# Side-chain swaps in an antibody Fv against a DUF4351 domain-containing protein

The target was the DUF4351 domain-containing protein of *Candidatus* Scybalocola faecigallinarum.

Target sequence, possibly a single domain: MLLELMLKDERQEGLLAGRREDIFQLLEMCGEIPEDIRSKINAQTDENVLKKWHIAAAKASSVDEFRDHMQ

Starting Fv, numbered sequentially along each chain: VH: QVQLVQSGAEVKKPGASVKVSCETSGYSYDIYEISWVRQAPGHGLEWMGWIHIVIGISNYAQKLQGRVTMTTDTSTSTAYMELRSLRSDDTAVYYCARMPHYPHDNDYWGQGTLVTVSS VL: DIQMTQSPSSVSASVGDRVTITCRASQGIGKNFAWFQHKPGKAPKLLIYATKNLKSGVPSRFSGSGSGTDFTLTISSLQPEDFATYYCQQYYNKKFTFGQGTRLEIK

Predicted starting complex, target first:
């Protein structure tokens, strides 16, 4: 049971890390990612919010445009 | 070591299409997008667009919108650029490249593909 | 689209000279800016990224400065291998626009 919980936690963190990396790669096409945005993405643990931010990062033409869609 | 290897030179007539391939050779964890850049004789470098290798989302230069399509085949690690409705001023060397952008300082370039459009 | 305008279009210079090339963006781009060197028969290569950071292996005689809309490449003491065409590039808006180029020739 403890090992299964640890493996489940590792899978969840891996999924979230992958989604964050996708967002970062898209935003890097806009240049430098501001620290406040990077921190918010790294702190986000809701997979559905990260999915929405992934779509927003894909559509945005700039980091400022992405920021507007984060809320 | 990473190499971007492009398909060979092509000769086309006006109105035709061309599809240039770009295969990643070697191991690279930091190539997430491929840009296409061309240079016509006597002219400067012109960025045409990029495609994200995994997601498949693309962004094209405004003047080429509607004439260019960029695609990927992840099973062969190959990116493609198709340019349609060719004109004589599309004669150029076409490069695939991984562009430098913050925070990445590595650029990778293919060897170039000469596309000649003549009647 | 953001336009990148280089000046001058060409420079004639001698080995040992100091050369300055400028580039202006049509809107603010922060520091999302690079310089490339391009020699005939070779692929372009990165010199400077993020305005002032030298890519590994680029000689220290190359330097970059600027921010916002105005950017400068300086070669402090020109060497024979530096005769090439130089391109500025912006990467602020998911489009990687090049300037028209500056050709650096032997005087």
């Amino acid at each position: 049971m403890l090992l299964e919980l640890m493996l489940k936690d590792e899978r969840q963190e891996g999924l979230l890390a992958g989604r964050r990396e996708d967002i970062f790669q898209l935003l890097e096409m806009c240049g430098e990612i501001p620290e406040d945005i990077r921190s918010k993405i790294n702190a986000q643990t809701d997979e559905n919010v990260l999915k929405k931010w992934h779509i927003a990062a894909a559509k945005a033409s700039s980091v400022d445009e992405f920021r507007d869609h984060m809320q | 070591q990473v190499q971007l290897v492009q398909s060979g030179a092509e000769v086309k007539k006006p109105g035709a299409s061309v599809k240039v391939s770009c295969e990643t050779s070697g191991y690279s964890y930091d190539i997430y997008e491929i840009s296409w850049v061309r240079q016509a004789p006597g002219h400067g470098l012109e960025w045409m667009g990029w495609i994200h290798i995994v997601i498949g989302i693309s962004n094209y230069a405004q003047k080429l919108q509607g004439r260019v399509t960029m695609t990927t085949d992840t099973s062969t690690s190959t990116a493609y650029m198709e340019l349609r409705s060719l004109r004589s001023d599309d004669t150029a060397v076409y490069y695939c490249a991984r562009m430098p952008h913050y925070p990445h300082d590595n650029d990778y370039w293919g060897q170039g593909t000469l596309v000649t459009v003549s009647s | 689209d953001i336009q990148m305008t280089q000046s001058p279009s060409s420079v004639s210079a001698s080995v040992g000279d100091r050369v300055t090339i400028t580039c202006r963006a049509s809107q603010g781009i922060g520091k999302n800016f690079a310089w490339f060197q391009h020699k005939p028969g070779k692929a372009p290569k990165l010199l400077i990224y993020a305005t002032k950071n030298l890519k590994s292996g680029v000689p220290s005689r190359f330097s970059g400065s600027g921010s916002g809309t105005d950017f400068t490449l300086t070669i402090s003491s020109l060497q024979p291998e530096d005769f090439a065409t130089y391109y500025c590039q912006q990467y602020y808006n998911k489009k990687f626009t090049f300037g028209q180029g500056t050709r650096l020739e032997i005087k």

All structures and binding effects were predicted, not measured, and may be mistaken.

## Light-chain Lys94Val

The light-chain swap Lys94Val, in CDR-L3, was computed to be unfavorable. Lysine had rested against target Met29 and Cys30 and hydrogen-bonded to the backbone of target Ala57, Ala58 and Ala60, where a helix ends. Valine is short and has no side-chain donor, and the variant could not be placed reliably on the target.

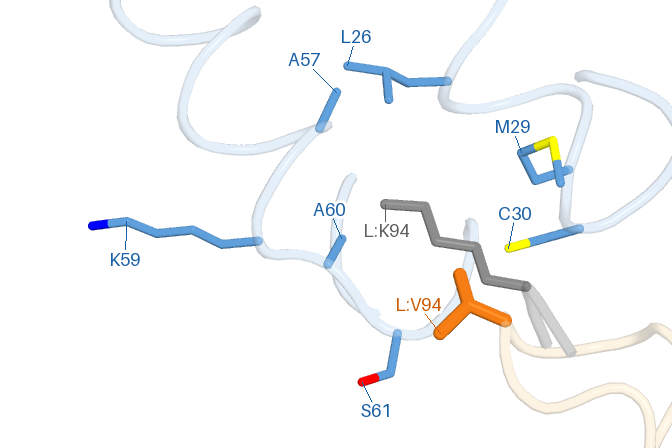
Light-chain Lys94Val, with the old side chain in gray, the new one in orange and target residues, including Met29, Cys30, Ala57 and Ala60, in blue. Throughout, dashed lines are the polar contacts of just the one model drawn; the text goes by what most predictions agree on, which may be fewer bonds.

## Heavy-chain Ile55Ser

With Ile55Ser in heavy-chain CDR-H2, the ranking was essentially unchanged. Isoleucine had packed against target His54, whereas serine only grazed target Asp22 and His54. The pose shifted, bringing heavy-chain Trp50 and His52 onto target Leu26 and the latter also onto target Asp22, while light-chain Lys94 lost its bond to target Ala58. Gains and losses may have cancelled, and the swap was not kept.

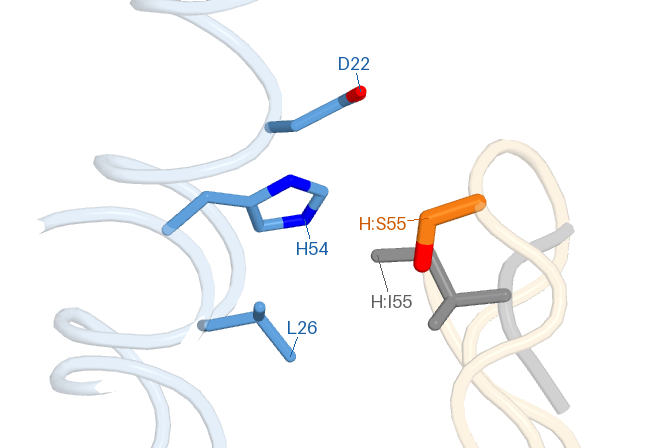
Heavy-chain Ile55Ser beside target Asp22, Leu26 and His54.

## Light-chain Asn93Gln

Light-chain Asn93Gln, in CDR-L3, was predicted to be tolerated, without advantage. A marginal contact with target Met29 became a hydrogen bond between backbones. Light-chain Asn32 also bonded to that methionine's backbone and heavy-chain His52 met target Leu26, but light-chain Lys94 released target Ala58. The starting design remained the running best.

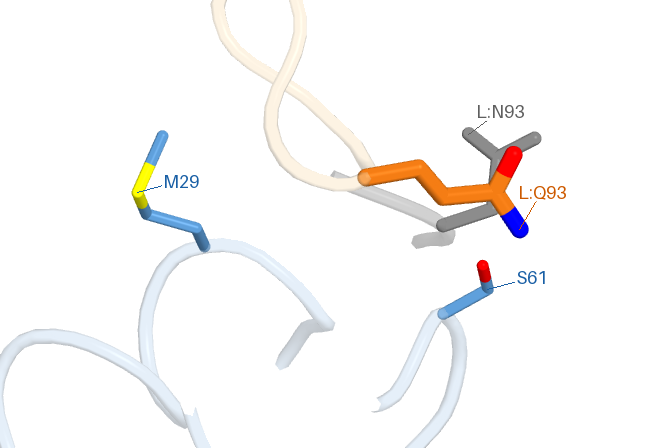
Light-chain Asn93Gln with target Met29 and Ser61.

## Heavy-chain His52Asp

The heavy-chain CDR-H2 variant His52Asp ranked about level with the running best and was not retained. Histidine had only brushed target Leu26, and aspartate lay just as loosely against target Leu26 and His54. New packing between heavy-chain Val54 and target His54 brought no evident benefit.

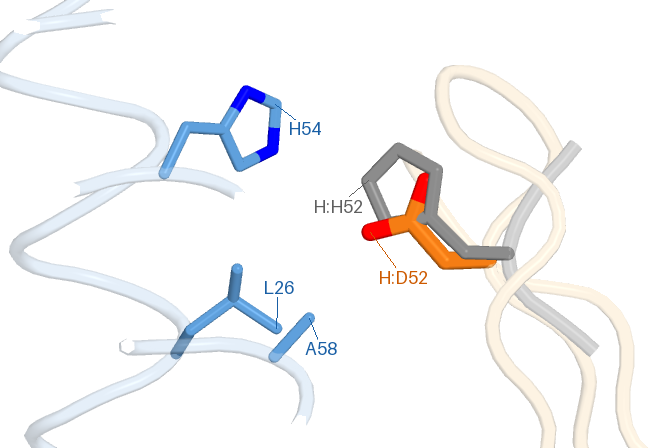
Heavy-chain His52Asp near target Leu26, His54 and Ala58, with the old binder superposed on the new pose.

## Light-chain Lys94Asn

Light-chain Lys94Asn was expected to give a weaker binder. No dependable pose emerged to replace lysine's packing and backbone bonds. Asparagine can donate hydrogen bonds but is shorter and uncharged, which suggested that polarity alone was insufficient here.

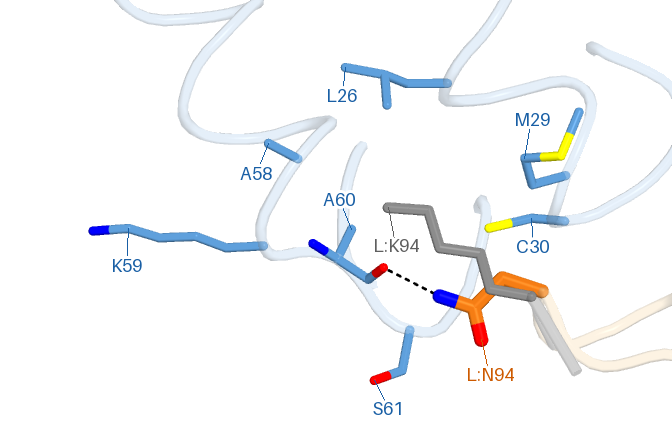
Light-chain Lys94Asn among target residues including Met29, Cys30, Ala58 and Ala60.

## Light-chain Lys94Ile

The light-chain Lys94Ile variant ranked far worse than the running best. Its placement was uncertain, so no new contacts could be assigned. Isoleucine offers hydrocarbon that might suit target Met29, but its branched side chain cannot reproduce lysine's bonds to the target backbone.

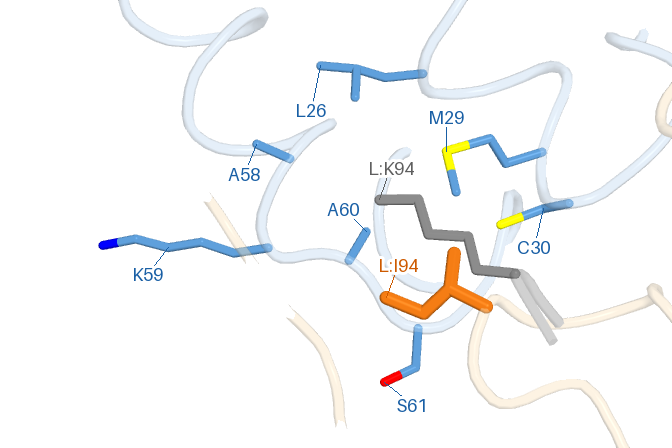
Light-chain Lys94Ile with target Leu26, Met29, Cys30 and Ala58 to Ser61.

## Light-chain Lys94Met

Light-chain Lys94Met was predicted to be severely damaging, and the pose was again unresolved. Methionine approximates lysine's long, flexible stem but lacks its ammonium group. This pointed to the charged tip, which probably capped the exposed carbonyls at the end of the target helix.

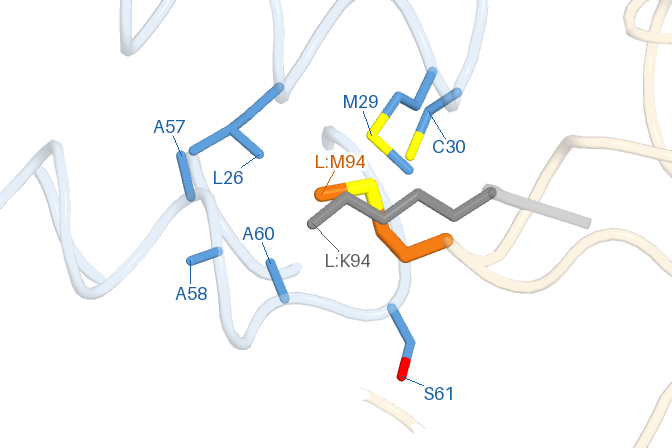
Light-chain Lys94Met near target Met29, Cys30, Ala57, Ala58 and Ala60.

## Heavy-chain Ile55Leu

With heavy-chain Ile55Leu, the modelled interface improved greatly, and this variant became the running best. Leucine kept the contact with target His54 and added target Ile55. Heavy-chain Ile57 also settled against target Ile55, and heavy-chain His52 against target Leu26. Because leucine and isoleucine are isomers, shape was the likely cause: branching farther from the backbone may have let CDR-H2 fit the helix more closely.

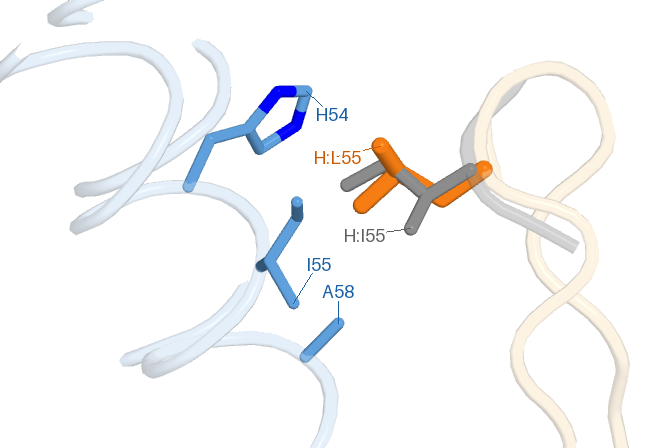
Heavy-chain Ile55Leu beside target His54, Ile55 and Ala58, with the old binder overlaid on the new pose.

## Light-chain Asn93Leu

Light-chain Asn93Leu ranked worse than the new running best. Asparagine had skimmed target Met29 and Ser61, while leucine made a main-chain hydrogen bond with that methionine. Glutamine had formed the same bond without a penalty, so the cost may have come from putting a nonpolar side chain at a site better suited to an amide.

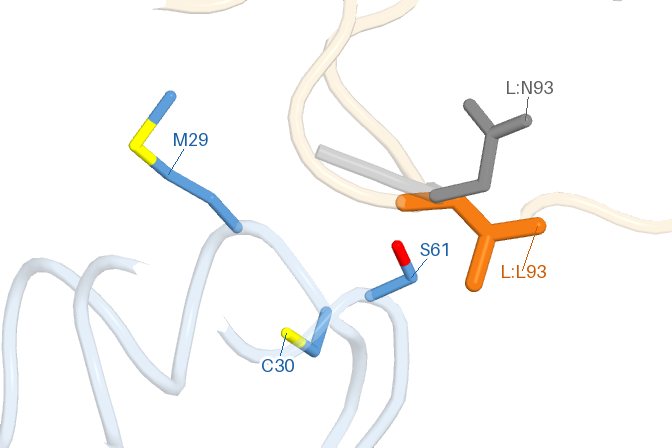
Light-chain Asn93Leu with target Met29, Cys30 and Ser61.

## Heavy-chain His52Phe

The heavy-chain swap His52Phe was computed to be strongly unfavorable. Phenylalanine preserved histidine's contact with target Leu26 and added target His54, but heavy-chain Ile57 came away from target Ile55. The larger, nonpolar ring may have disturbed the seating of CDR-H2, a problem that the smaller aspartate had not shown in the starting design.

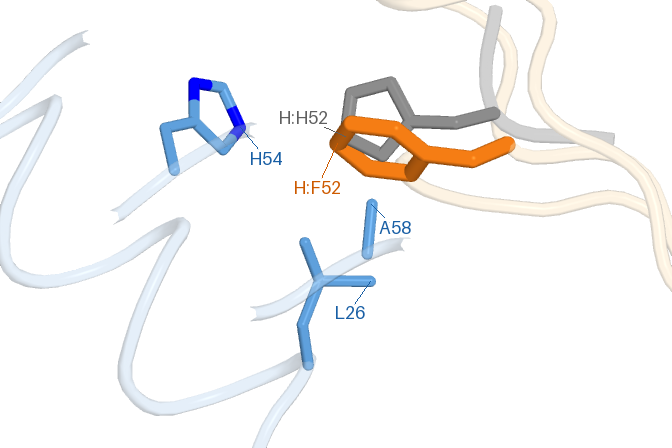
Heavy-chain His52Phe beside target Leu26, His54 and Ala58.

## Heavy-chain Ile31Ala

Heavy-chain Ile31Ala, in CDR-H1, was predicted to be advantageous and was carried forward. Neither residue touched the target consistently, so contacts did not explain the gain. An indirect effect on the loop's conformation was possible.

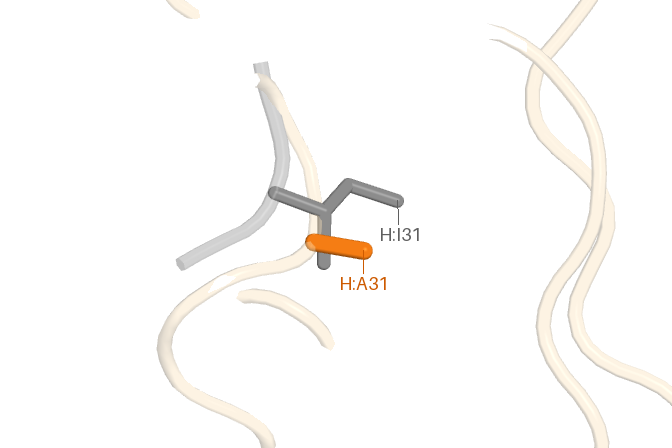
Heavy-chain Ile31Ala, with no target residue close enough to be drawn.

## Heavy-chain Asn106Asp

Introducing Asn106Asp into heavy-chain CDR-H3 made no appreciable difference to the ranking. Neither the amide nor the carboxylate engaged the target steadily. Heavy-chain Tyr102 gained packing against target Glu28, but the running best stayed as it was.

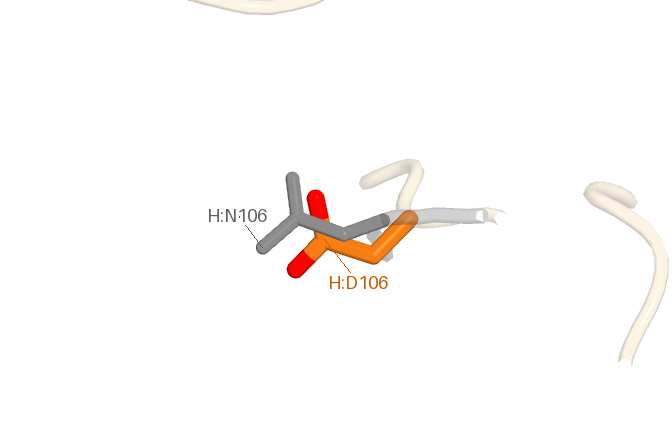
Heavy-chain Asn106Asp, with no target residue near enough to show.

## Light-chain Lys94Leu

The light-chain Lys94Leu variant was expected to be a much weaker binder. In the running best, lysine lay against target Leu26, Met29, Cys30 and Ser61, shared a main-chain hydrogen bond with target Met29, and bonded to the backbone of target Ala57 and Ala60. Leucine yielded no credible pose, reinforcing the inference that hydrocarbon could not stand in for a long, charged donor.

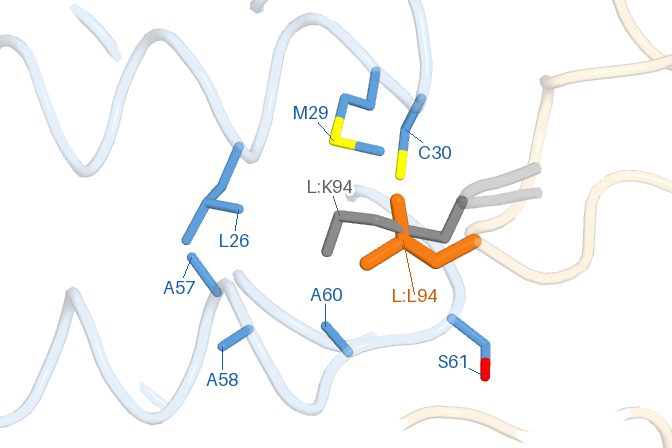
Light-chain Lys94Leu among target residues including Leu26, Met29, Ala57 and Ala60.

## Heavy-chain Leu55Thr

After heavy-chain Leu55Thr, the modelled interface deteriorated. Threonine retained leucine's contacts with target His54 and Ile55 and added target Ala58, while heavy-chain His101 gained a hydrogen bond to target Gln25. The contacts alone therefore did not account for the loss. Taken with isoleucine and serine, the result suggested a preference for leucine's particular combination of shape and nonpolar surface.

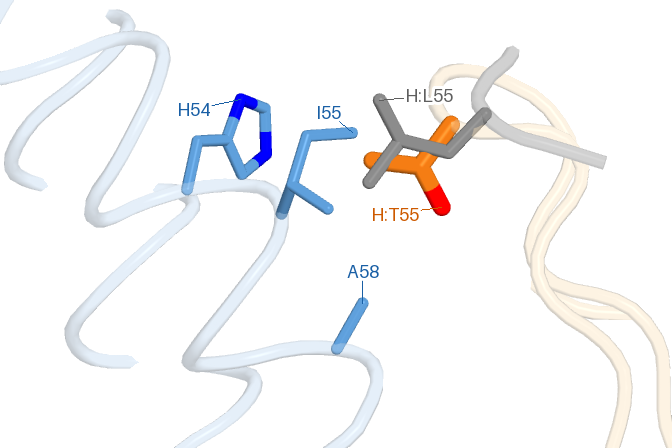
Heavy-chain Leu55Thr with target His54, Ile55 and Ala58.

## Heavy-chain Tyr102Phe

Heavy-chain Tyr102Phe, in CDR-H3, was computed to be neutral and was not adopted. Tyrosine had made glancing contact with target Gln25 and Glu28, and phenylalanine only grazed the glutamate. The hydroxyl group appeared to contribute little.

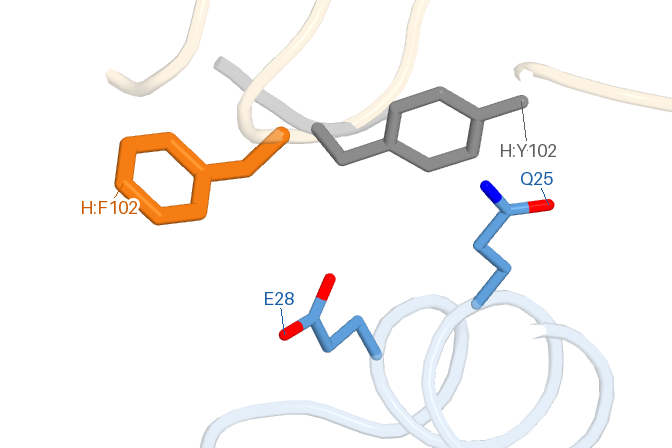
Heavy-chain Tyr102Phe near target Gln25 and Glu28.

## Heavy-chain Glu33Ile

The heavy-chain CDR-H1 variant Glu33Ile ranked better and became the running best. Glutamate had packed against target Leu26, whereas isoleucine touched target Leu26 and Met29 only lightly. Heavy-chain His52 meanwhile gained a hydrogen bond to target Asp22. Removing a carboxylate from a nonpolar patch near an acidic target residue may have mattered more than any packing by isoleucine.

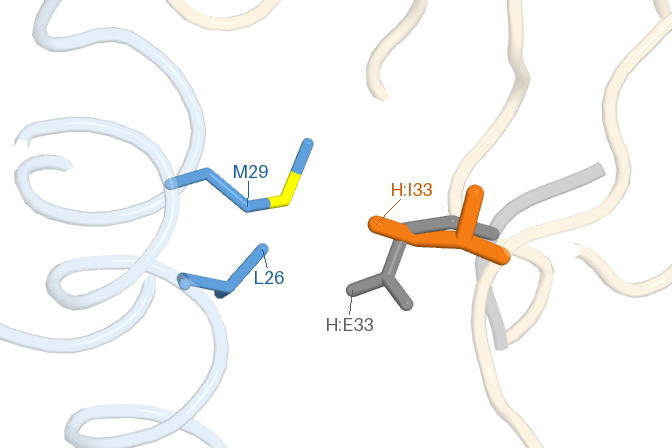
Heavy-chain Glu33Ile beside target Leu26 and Met29.

## Light-chain Tyr92Leu

Light-chain Tyr92Leu, in CDR-L3, was predicted to be highly damaging. Tyrosine had lain against target Cys30 and Gly31, but leucine scarcely reached these or target Met29. Although light-chain Lys94 regained its bond to target Ala58, heavy-chain His52 lost its bond to target Asp22 and heavy-chain Ile57 left target Ile55. The flat ring probably suited the surface at the glycine and helped to orient the whole Fv.

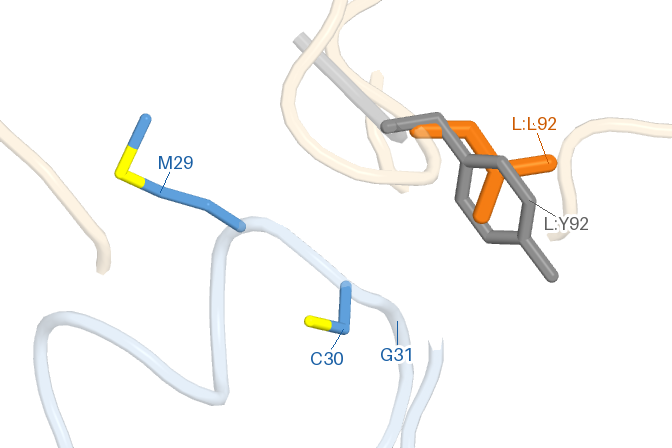
Light-chain Tyr92Leu with target Met29, Cys30 and Gly31.

## Light-chain Asn32Tyr

The swap Asn32Tyr, in light-chain CDR-L1, was computed to be unfavorable. Asparagine had hydrogen-bonded to the backbone of target Glu28, whereas tyrosine leaned on target Glu28, Gly31 and Glu32. The broader contact apparently did not repay the loss of a well-placed bond.

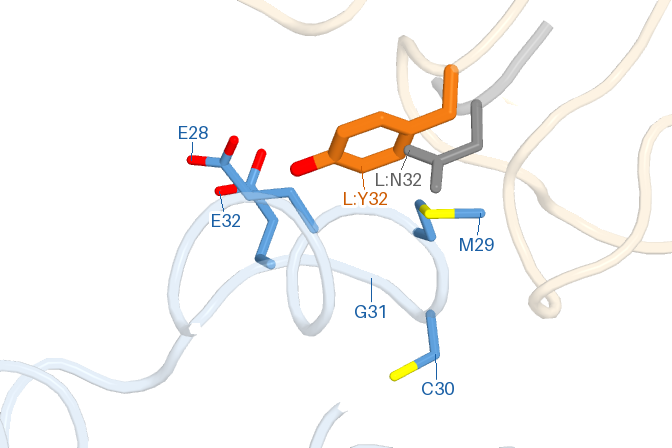
Light-chain Asn32Tyr alongside target Glu28 to Glu32.

## Heavy-chain Ile31Ala, Glu33Ile and Ile55Leu combined

The best design overall carried these three heavy-chain swaps and an unchanged light chain. It ranked far better than the start, and its interface was predicted with confidence.

Final Fv: VH: QVQLVQSGAEVKKPGASVKVSCETSGYSYDAYIISWVRQAPGHGLEWMGWIHIVLGISNYAQKLQGRVTMTTDTSTSTAYMELRSLRSDDTAVYYCARMPHYPHDNDYWGQGTLVTVSS VL: DIQMTQSPSSVSASVGDRVTITCRASQGIGKNFAWFQHKPGKAPKLLIYATKNLKSGVPSRFSGSGSGTDFTLTISSLQPEDFATYYCQQYYNKKFTFGQGTRLEIK

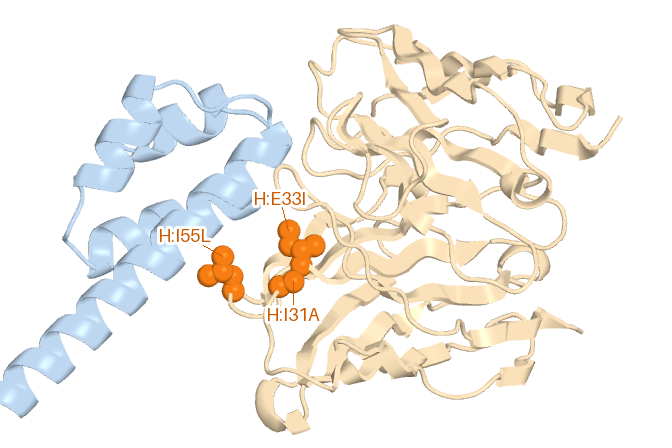
The final complex, with the target in pale blue, the binder in pale orange and the side chains that differ from the start as orange spheres.

## What the predictions favored

The predictions favored a lysine at light-chain position 94, lying across target Leu26, Met29 and Cys30 and bonding to the backbone of target Ala57 and Ala60. Every replacement tried left the pose uncertain. Nearby, they favored an aromatic ring at light-chain 92, against target Cys30 and Gly31, and a small donor at light-chain 32 for the backbone of target Glu28.

On the heavy chain, the preferred residues were leucine at 55, against target His54 and Ile55, and histidine at 52, bridging target Asp22 and Leu26. Nonpolar isoleucine was preferred to glutamate at 33, and alanine to isoleucine at the noncontacting position 31. The final model also placed heavy-chain Trp50 and light-chain Phe96 on target Met29, heavy-chain Tyr32 on target Asp22, and heavy-chain Ile57 on target Ile55, Ala58 and Lys59, with heavy-chain His104 hydrogen-bonded to target Gln25. Those positions were not varied.

The predictions argued against leucine at light-chain 92 or 93, phenylalanine at heavy-chain 52, threonine at heavy-chain 55 and tyrosine at light-chain 32. Several of these swaps added contacts yet ranked worse, suggesting that this target rewarded side-chain fit and well-placed hydrogen bonds more than extra contact.